How can a small helical protein grip a surface where greasy side chains lie among amides and charges? A binder must cover the nonpolar groups while leaving the polar ones either a partner or access to water. Here the surface belongs to a tautomerase cis-CaaD-like domain-containing protein from Xylariales.

Target sequence: MPLWEIFHTAAAFAAPLSKALLVQNITAYYVNAGLPAFYVNVLFRQMAGEDMWIGGRPAAAFPGADPEPEPLARPFVRLSIQHLAVHQPNETAMVAMCDRIDKWLSPHFEDYDWEYNIEQPPRALWRINGIIPPPSGSEAERKWVEEGRPSKWY

Starting 88-residue minibinder: DDDFDDDMDPNDELIQELIKLLVKLDKNGGSGGDTDEEIDEILALLKALNDGNDDSVKAVLEKLIELLAQLIRQRNQNRRRRRRYRDD

The site is largely helical. The binder's first helix runs from target Asn32 and Trp104 toward Leu21 and Leu17, and its third helix lies along target Ala28, Gln24 and Leu17. All structures and outcomes below are computed predictions, with no laboratory measurement behind them. Each variant is compared with the incumbent, the best design so far.

## Variant 1: Asp12Glu

Asp12Glu in the binder is expected to raise affinity for the target. In the first helix, either acid hydrogen-bonds to target Asn32 and rests against Trp104, but glutamate adds a salt bridge to target Arg100. Its extra methylene may make that charge easier to reach. This variant becomes the incumbent.

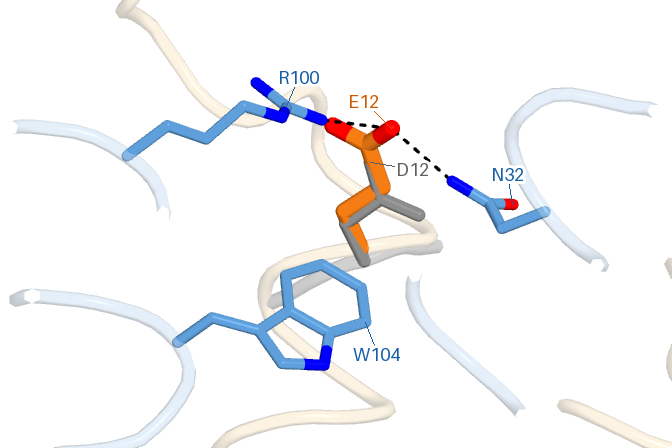
Asp12Glu, with the old side chain in gray, the new one in orange, and target Asn32, Arg100 and Trp104 in blue. Each close-up shows one of several predicted models, with close polar atoms joined by dashes; the text follows the consensus of the predictions, so the two can differ.

## Variant 2: Val57Leu

With Val57Leu, predicted binding stays put. The third-helix valine only grazes target Val31 and Asn32, whereas leucine settles against Ala28 and Val31. The closer nonpolar contact brings no evident benefit, so valine remains.

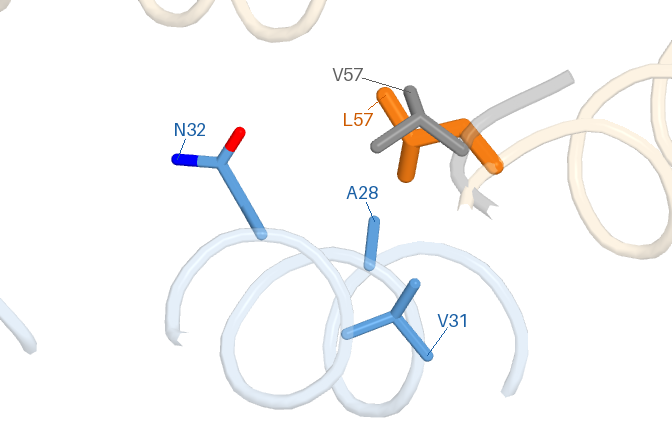
Val57Leu beside target Ala28, Val31 and Asn32.

## Variant 3: Met8Tyr/Lys20Ile

Met8Tyr/Lys20Ile pushes modelled binding downward. The binder's loop methionine lies against target Lys103 and Trp104, but tyrosine finds no lasting contact. In the first helix, isoleucine meets target Pro107 as lysine does. Binder Glu12 and Gln16 lose their hydrogen bonds, although binder Asp9 and Asn11 now bond to target Asn32. The loop swap is a plausible but unisolated cause, and neither swap is kept.

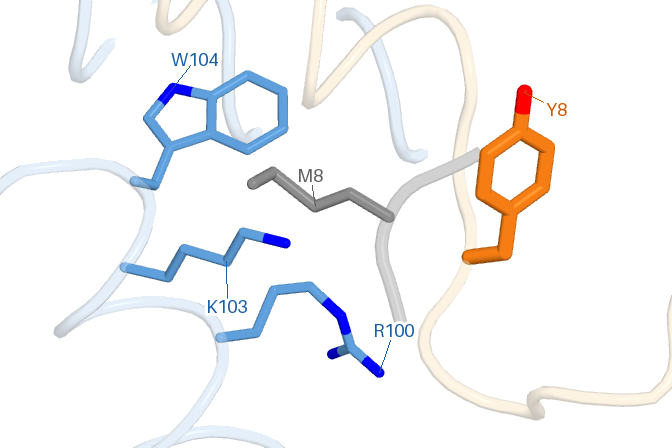
Met8Tyr with target Arg100, Lys103 and Trp104.

## Variant 4: Gln70Leu/Leu71Tyr

Against the incumbent, Gln70Leu/Leu71Tyr is predicted to be the weaker binder. Both original third-helix residues touch target Leu17. Tyrosine maintains that contact, while the new leucine scarcely does. Distant contacts with target Val31, Asn32 and Trp104 also lapse, suggesting that the pair shifts how the binder sits. Both swaps are dropped.

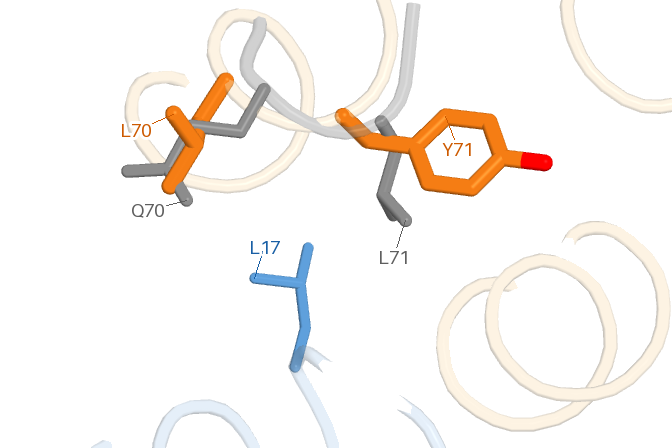
Gln70Leu/Leu71Tyr around target Leu17.

## Variant 5: Val60Ile/Leu67Ile

Val60Ile/Leu67Ile is expected to increase affinity. Binder position 60 keeps target Ala28 and Val31 and trades Gln24 for Thr27, while position 67 still covers target Leu17, Ala20 and Leu21. Isoleucine may fit the third helix more snugly to this mostly nonpolar strip, though neither swap can be credited alone. Both enter the incumbent.

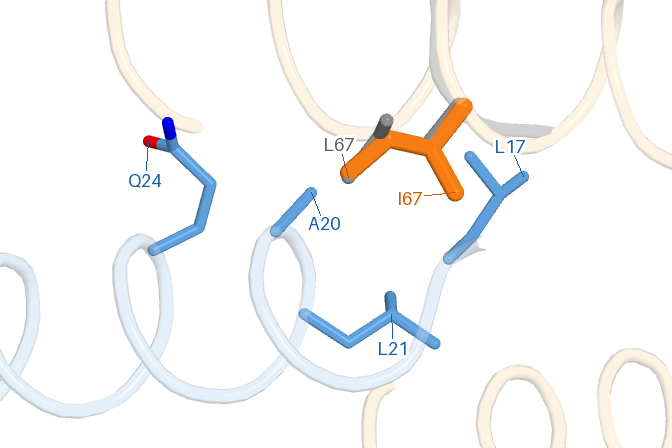
Leu67Ile facing target Leu17, Ala20, Leu21 and Gln24.

## Variant 6: Gln16His

With Gln16His, computed binding falls sharply. The first-helix glutamine hydrogen-bonds to target Asn25 and leans on Trp104; histidine instead touches Pro107. The binder also loses Asp7's salt bridge to target Lys103, Glu12's bond to target Asn32 and Ile60's contact with target Thr27. In these surroundings, the rigid ring apparently cannot replace the flexible amide. The incumbent stands.

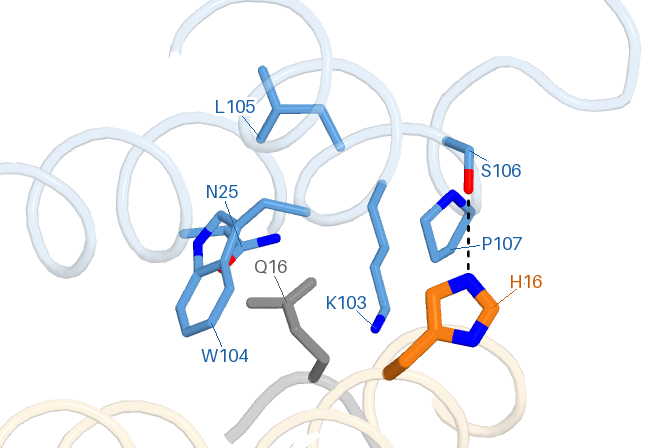
Gln16His among target Asn25, Lys103, Trp104 and Pro107.

## Variant 7: Gln16His/Ile19Phe/Lys63Ala

Gln16His/Ile19Phe/Lys63Ala moves predicted binding upward. Histidine again touches target Pro107, but now also hydrogen-bonds to the backbone of Lys103. One turn along, binder position 19 keeps target Asn25 and exchanges His108 for Gln24, while binder Val23 takes up the His108 contact. In the third helix, alanine touches target Gln24 as lysine does.

Since histidine alone is strongly unfavorable, one or both companions must change the balance, perhaps by seating the helices differently. The effect of a swap can depend on its neighbors. All three are carried forward.

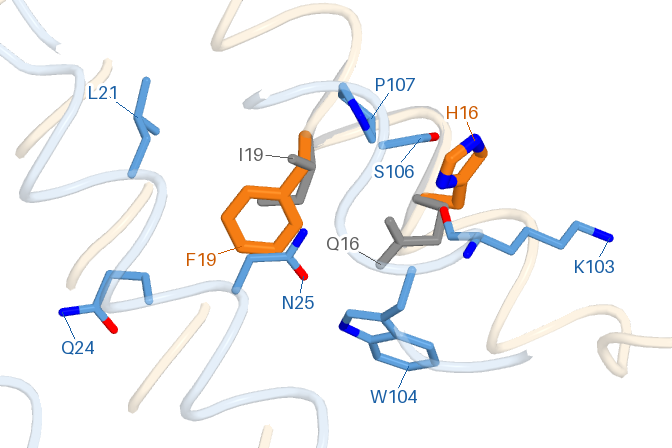
Gln16His/Ile19Phe with target Gln24, Asn25, Lys103, Trp104 and Pro107.

## Variant 8: Phe19Tyr

The Phe19Tyr variant is modelled as a weaker binder than the incumbent. Tyrosine retains target Gln24 and Asn25 and adds Leu21. However, binder Ile60 leaves target Thr27, and binder Ala63 and Leu64 leave target Gln24, which binder Ile67 picks up. The added hydroxyl may displace the third helix. Phenylalanine stays.

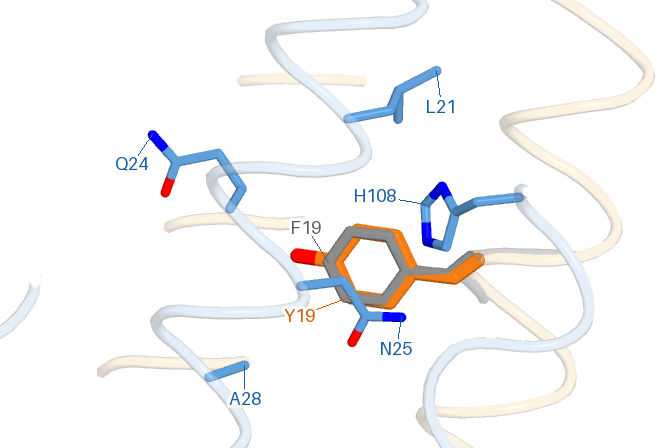
Phe19Tyr near target Leu21, Gln24, Asn25, Ala28 and His108.

## Variant 9: Met8Trp/Phe19Ser/Asp26Met

Met8Trp/Phe19Ser/Asp26Met is expected to lower affinity greatly. Tryptophan preserves the loop's contacts with target Lys103 and Trp104. Serine replaces phenylalanine's packing with a hydrogen bond to target Asn25. At first-helix position 26, methionine touches target Ala15 and Ser18 but forfeits aspartate's backbone hydrogen bonds to Leu17 and Ser18. Losing the aromatic bulk may be costly, though the effects are entangled. None is kept.

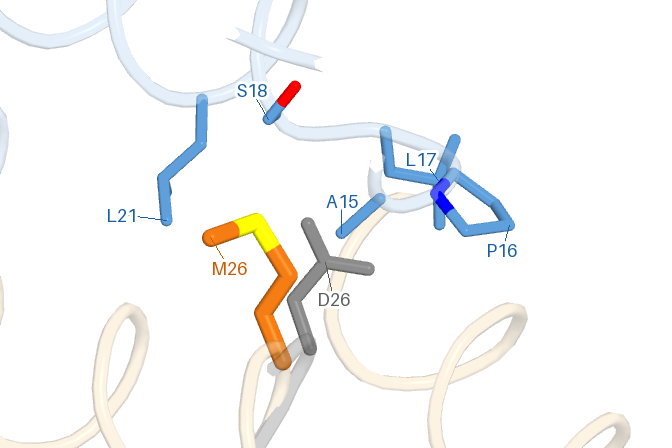
Asp26Met beside target Ala15, Pro16, Leu17, Ser18 and Leu21.

## Variant 10: Ser56Pro/Gln77Glu

With Ser56Pro/Gln77Glu, modelled binding holds about level. Either residue at binder position 56 merely brushes target Val31 and Val145, and position 77 has no consistent partner. Both third-helix sites seem peripheral, and the incumbent is unchanged.

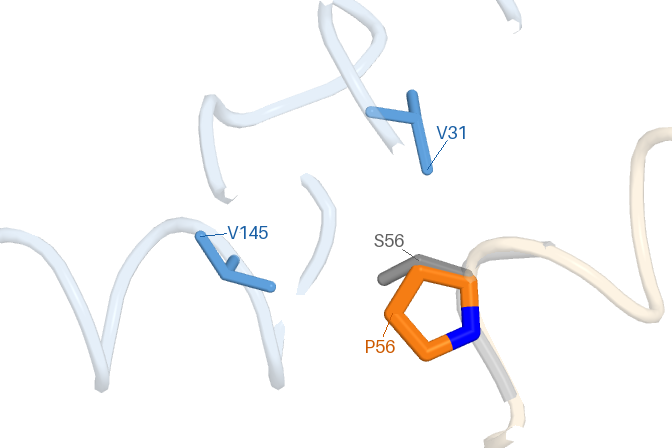
Ser56Pro near target Val31 and Val145.

## Variant 11: Ile39Val

Ile39Val leaves predicted binding essentially where it is. Neither side chain at this second-helix position steadily engages the target, and the fold presumably tolerates one less carbon. Isoleucine is retained.

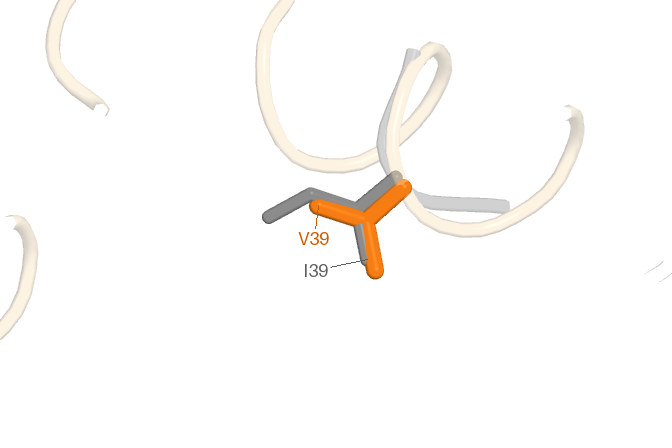
Ile39Val, with no target residue close enough to draw.

## Variant 12: Glu13Arg/Leu71Ile

Glu13Arg/Leu71Ile is predicted to bind about as well as the incumbent. Reversing the first-helix charge removes a salt bridge to target Lys103. Isoleucine preserves the third helix's contact with target Leu17, and binder Phe19 gains target Leu21. The bridge appears either dispensable or compensated. Neither swap is adopted.

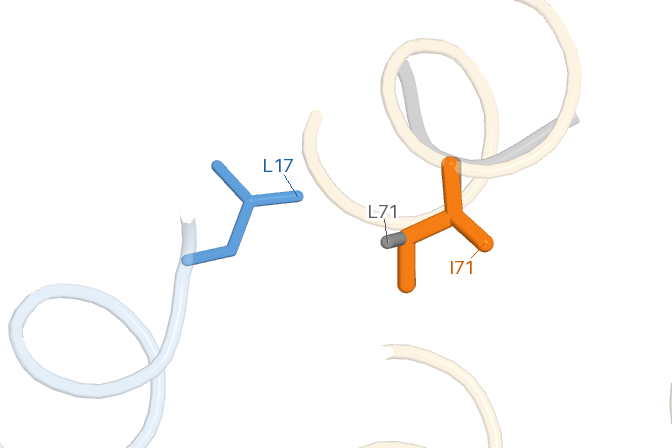
Leu71Ile beside target Leu17.

## Variant 13: Glu12Ser/Asp26Met

Glu12Ser/Asp26Met is expected to leave affinity roughly intact. Serine keeps target Asn32 and Trp104 but loses the Arg100 bridge. Methionine gives up the backbone bonds and lies against target Ala15, Ser18 and Leu21. Binder His16 trades its bond to target Lys103 for packing, while binder Asn11 and Ile15 gain contacts with target Asn32, which may offset the losses.

This tolerance of Asp26Met points toward the other swaps in variant 9, especially Phe19Ser, without proving the case. The incumbent remains.

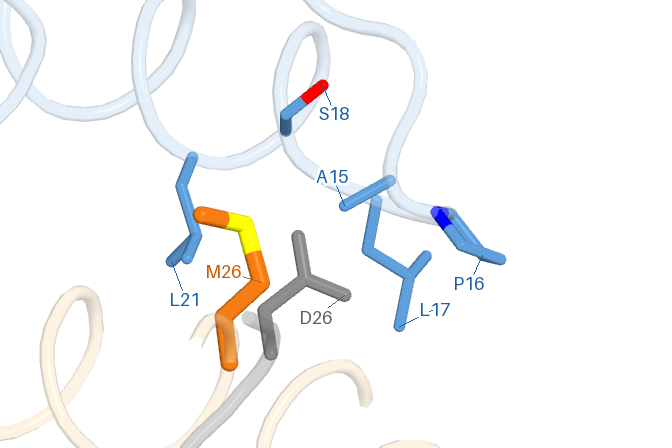
Asp26Met with target Ala15, Pro16, Leu17, Ser18 and Leu21.

## Variant 14: Met8Lys/Glu12Asp/Asp26Gln

With Met8Lys/Glu12Asp/Asp26Gln, computed binding goes down. Lysine loses methionine's hold on target Lys103 and Trp104, possibly through repulsion by nearby positive charges. Glutamine loses the backbone bonds and retains only target Leu21. Aspartate at binder position 12 keeps all of glutamate's contacts, so the bridge to target Arg100 does not strictly require the longer acid. The swaps are discarded together.

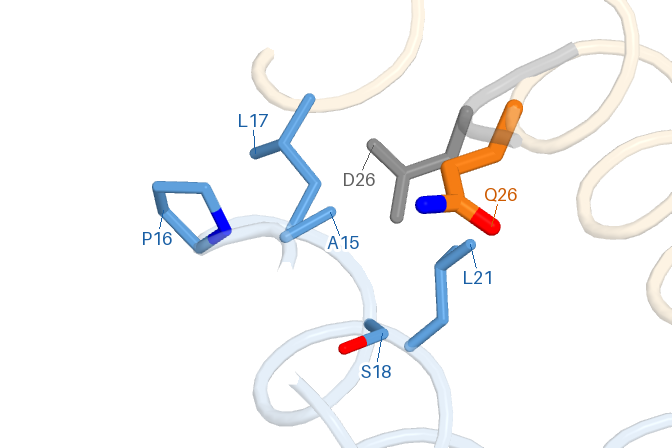
Asp26Gln near target Ala15, Pro16, Leu17, Ser18 and Leu21.

## Variant 15: Leu22Asn/Val57Gly

Leu22Asn/Val57Gly drives predicted binding steeply downward. In the incumbent, first-helix Leu22 meets target Leu21, and third-helix Val57 skims target Val31. The variant cannot be placed reliably on the target, so its contacts offer no explanation. Both swaps remove nonpolar bulk and introduce poorer helix formers, which may destabilize the binder itself. Neither is kept.

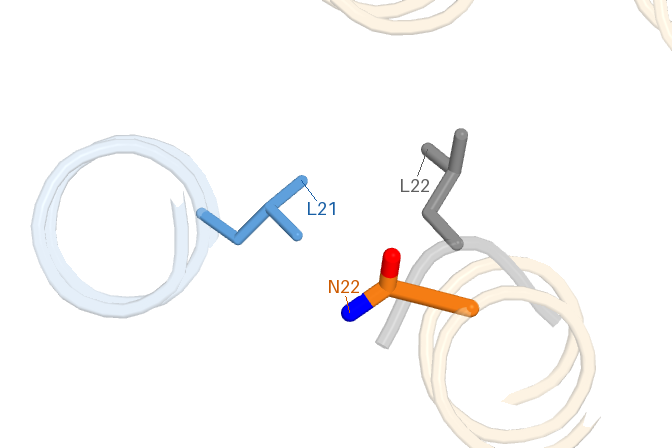
Leu22Asn beside target Leu21, with the variant superimposed on the incumbent's pose.

## The resulting design

The best design overall is variant 7, carrying Asp12Glu/Gln16His/Ile19Phe/Val60Ile/Lys63Ala/Leu67Ile. Its interface is confidently modelled, and it is predicted to bind far better than the starting design.

Final sequence: DDDFDDDMDPNEELIHELFKLLVKLDKNGGSGGDTDEEIDEILALLKALNDGNDDSVKAILEALIEILAQLIRQRNQNRRRRRRYRDD

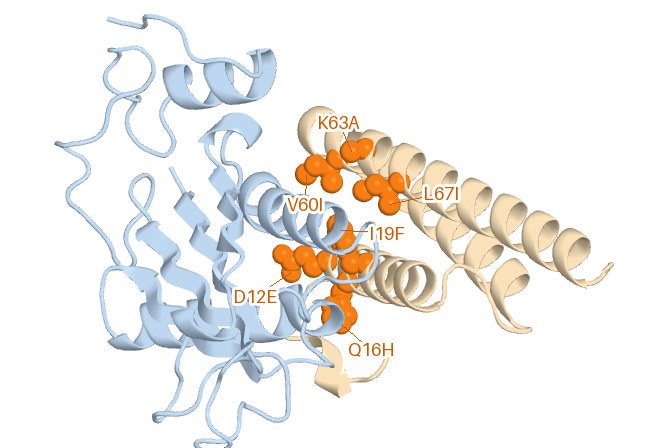
The final complex, with the target pale blue, the binder pale orange, and side chains that differ from the start as orange spheres.

The predictions favor two helices that share the site, assisted by a loop. Around target Trp104, they favor binder Met8 and Ile15 for packing, with a hydrogen-bonding residue at position 12; glutamate is preferred to aspartate when changed alone. At the center, they favor binder His16 together with Phe19 and Ala63. Along the target helix, they favor aliphatic side chains at binder positions 22, 60, 64, 67 and 71, particularly the isoleucine pair at 60 and 67. Binder Asp26 supplies hydrogen bonds to the target backbone, although methionine is tolerated alongside Ser12.

The predictions disfavor introducing His16 alone or adding a hydroxyl to Phe19. On the less direct evidence of combined swaps, they also argue against shrinking binder position 19, placing tyrosine or lysine at 8, pairing Leu70 with Tyr71, and replacing the nonpolar residues at 22 and 57 with poor helix formers.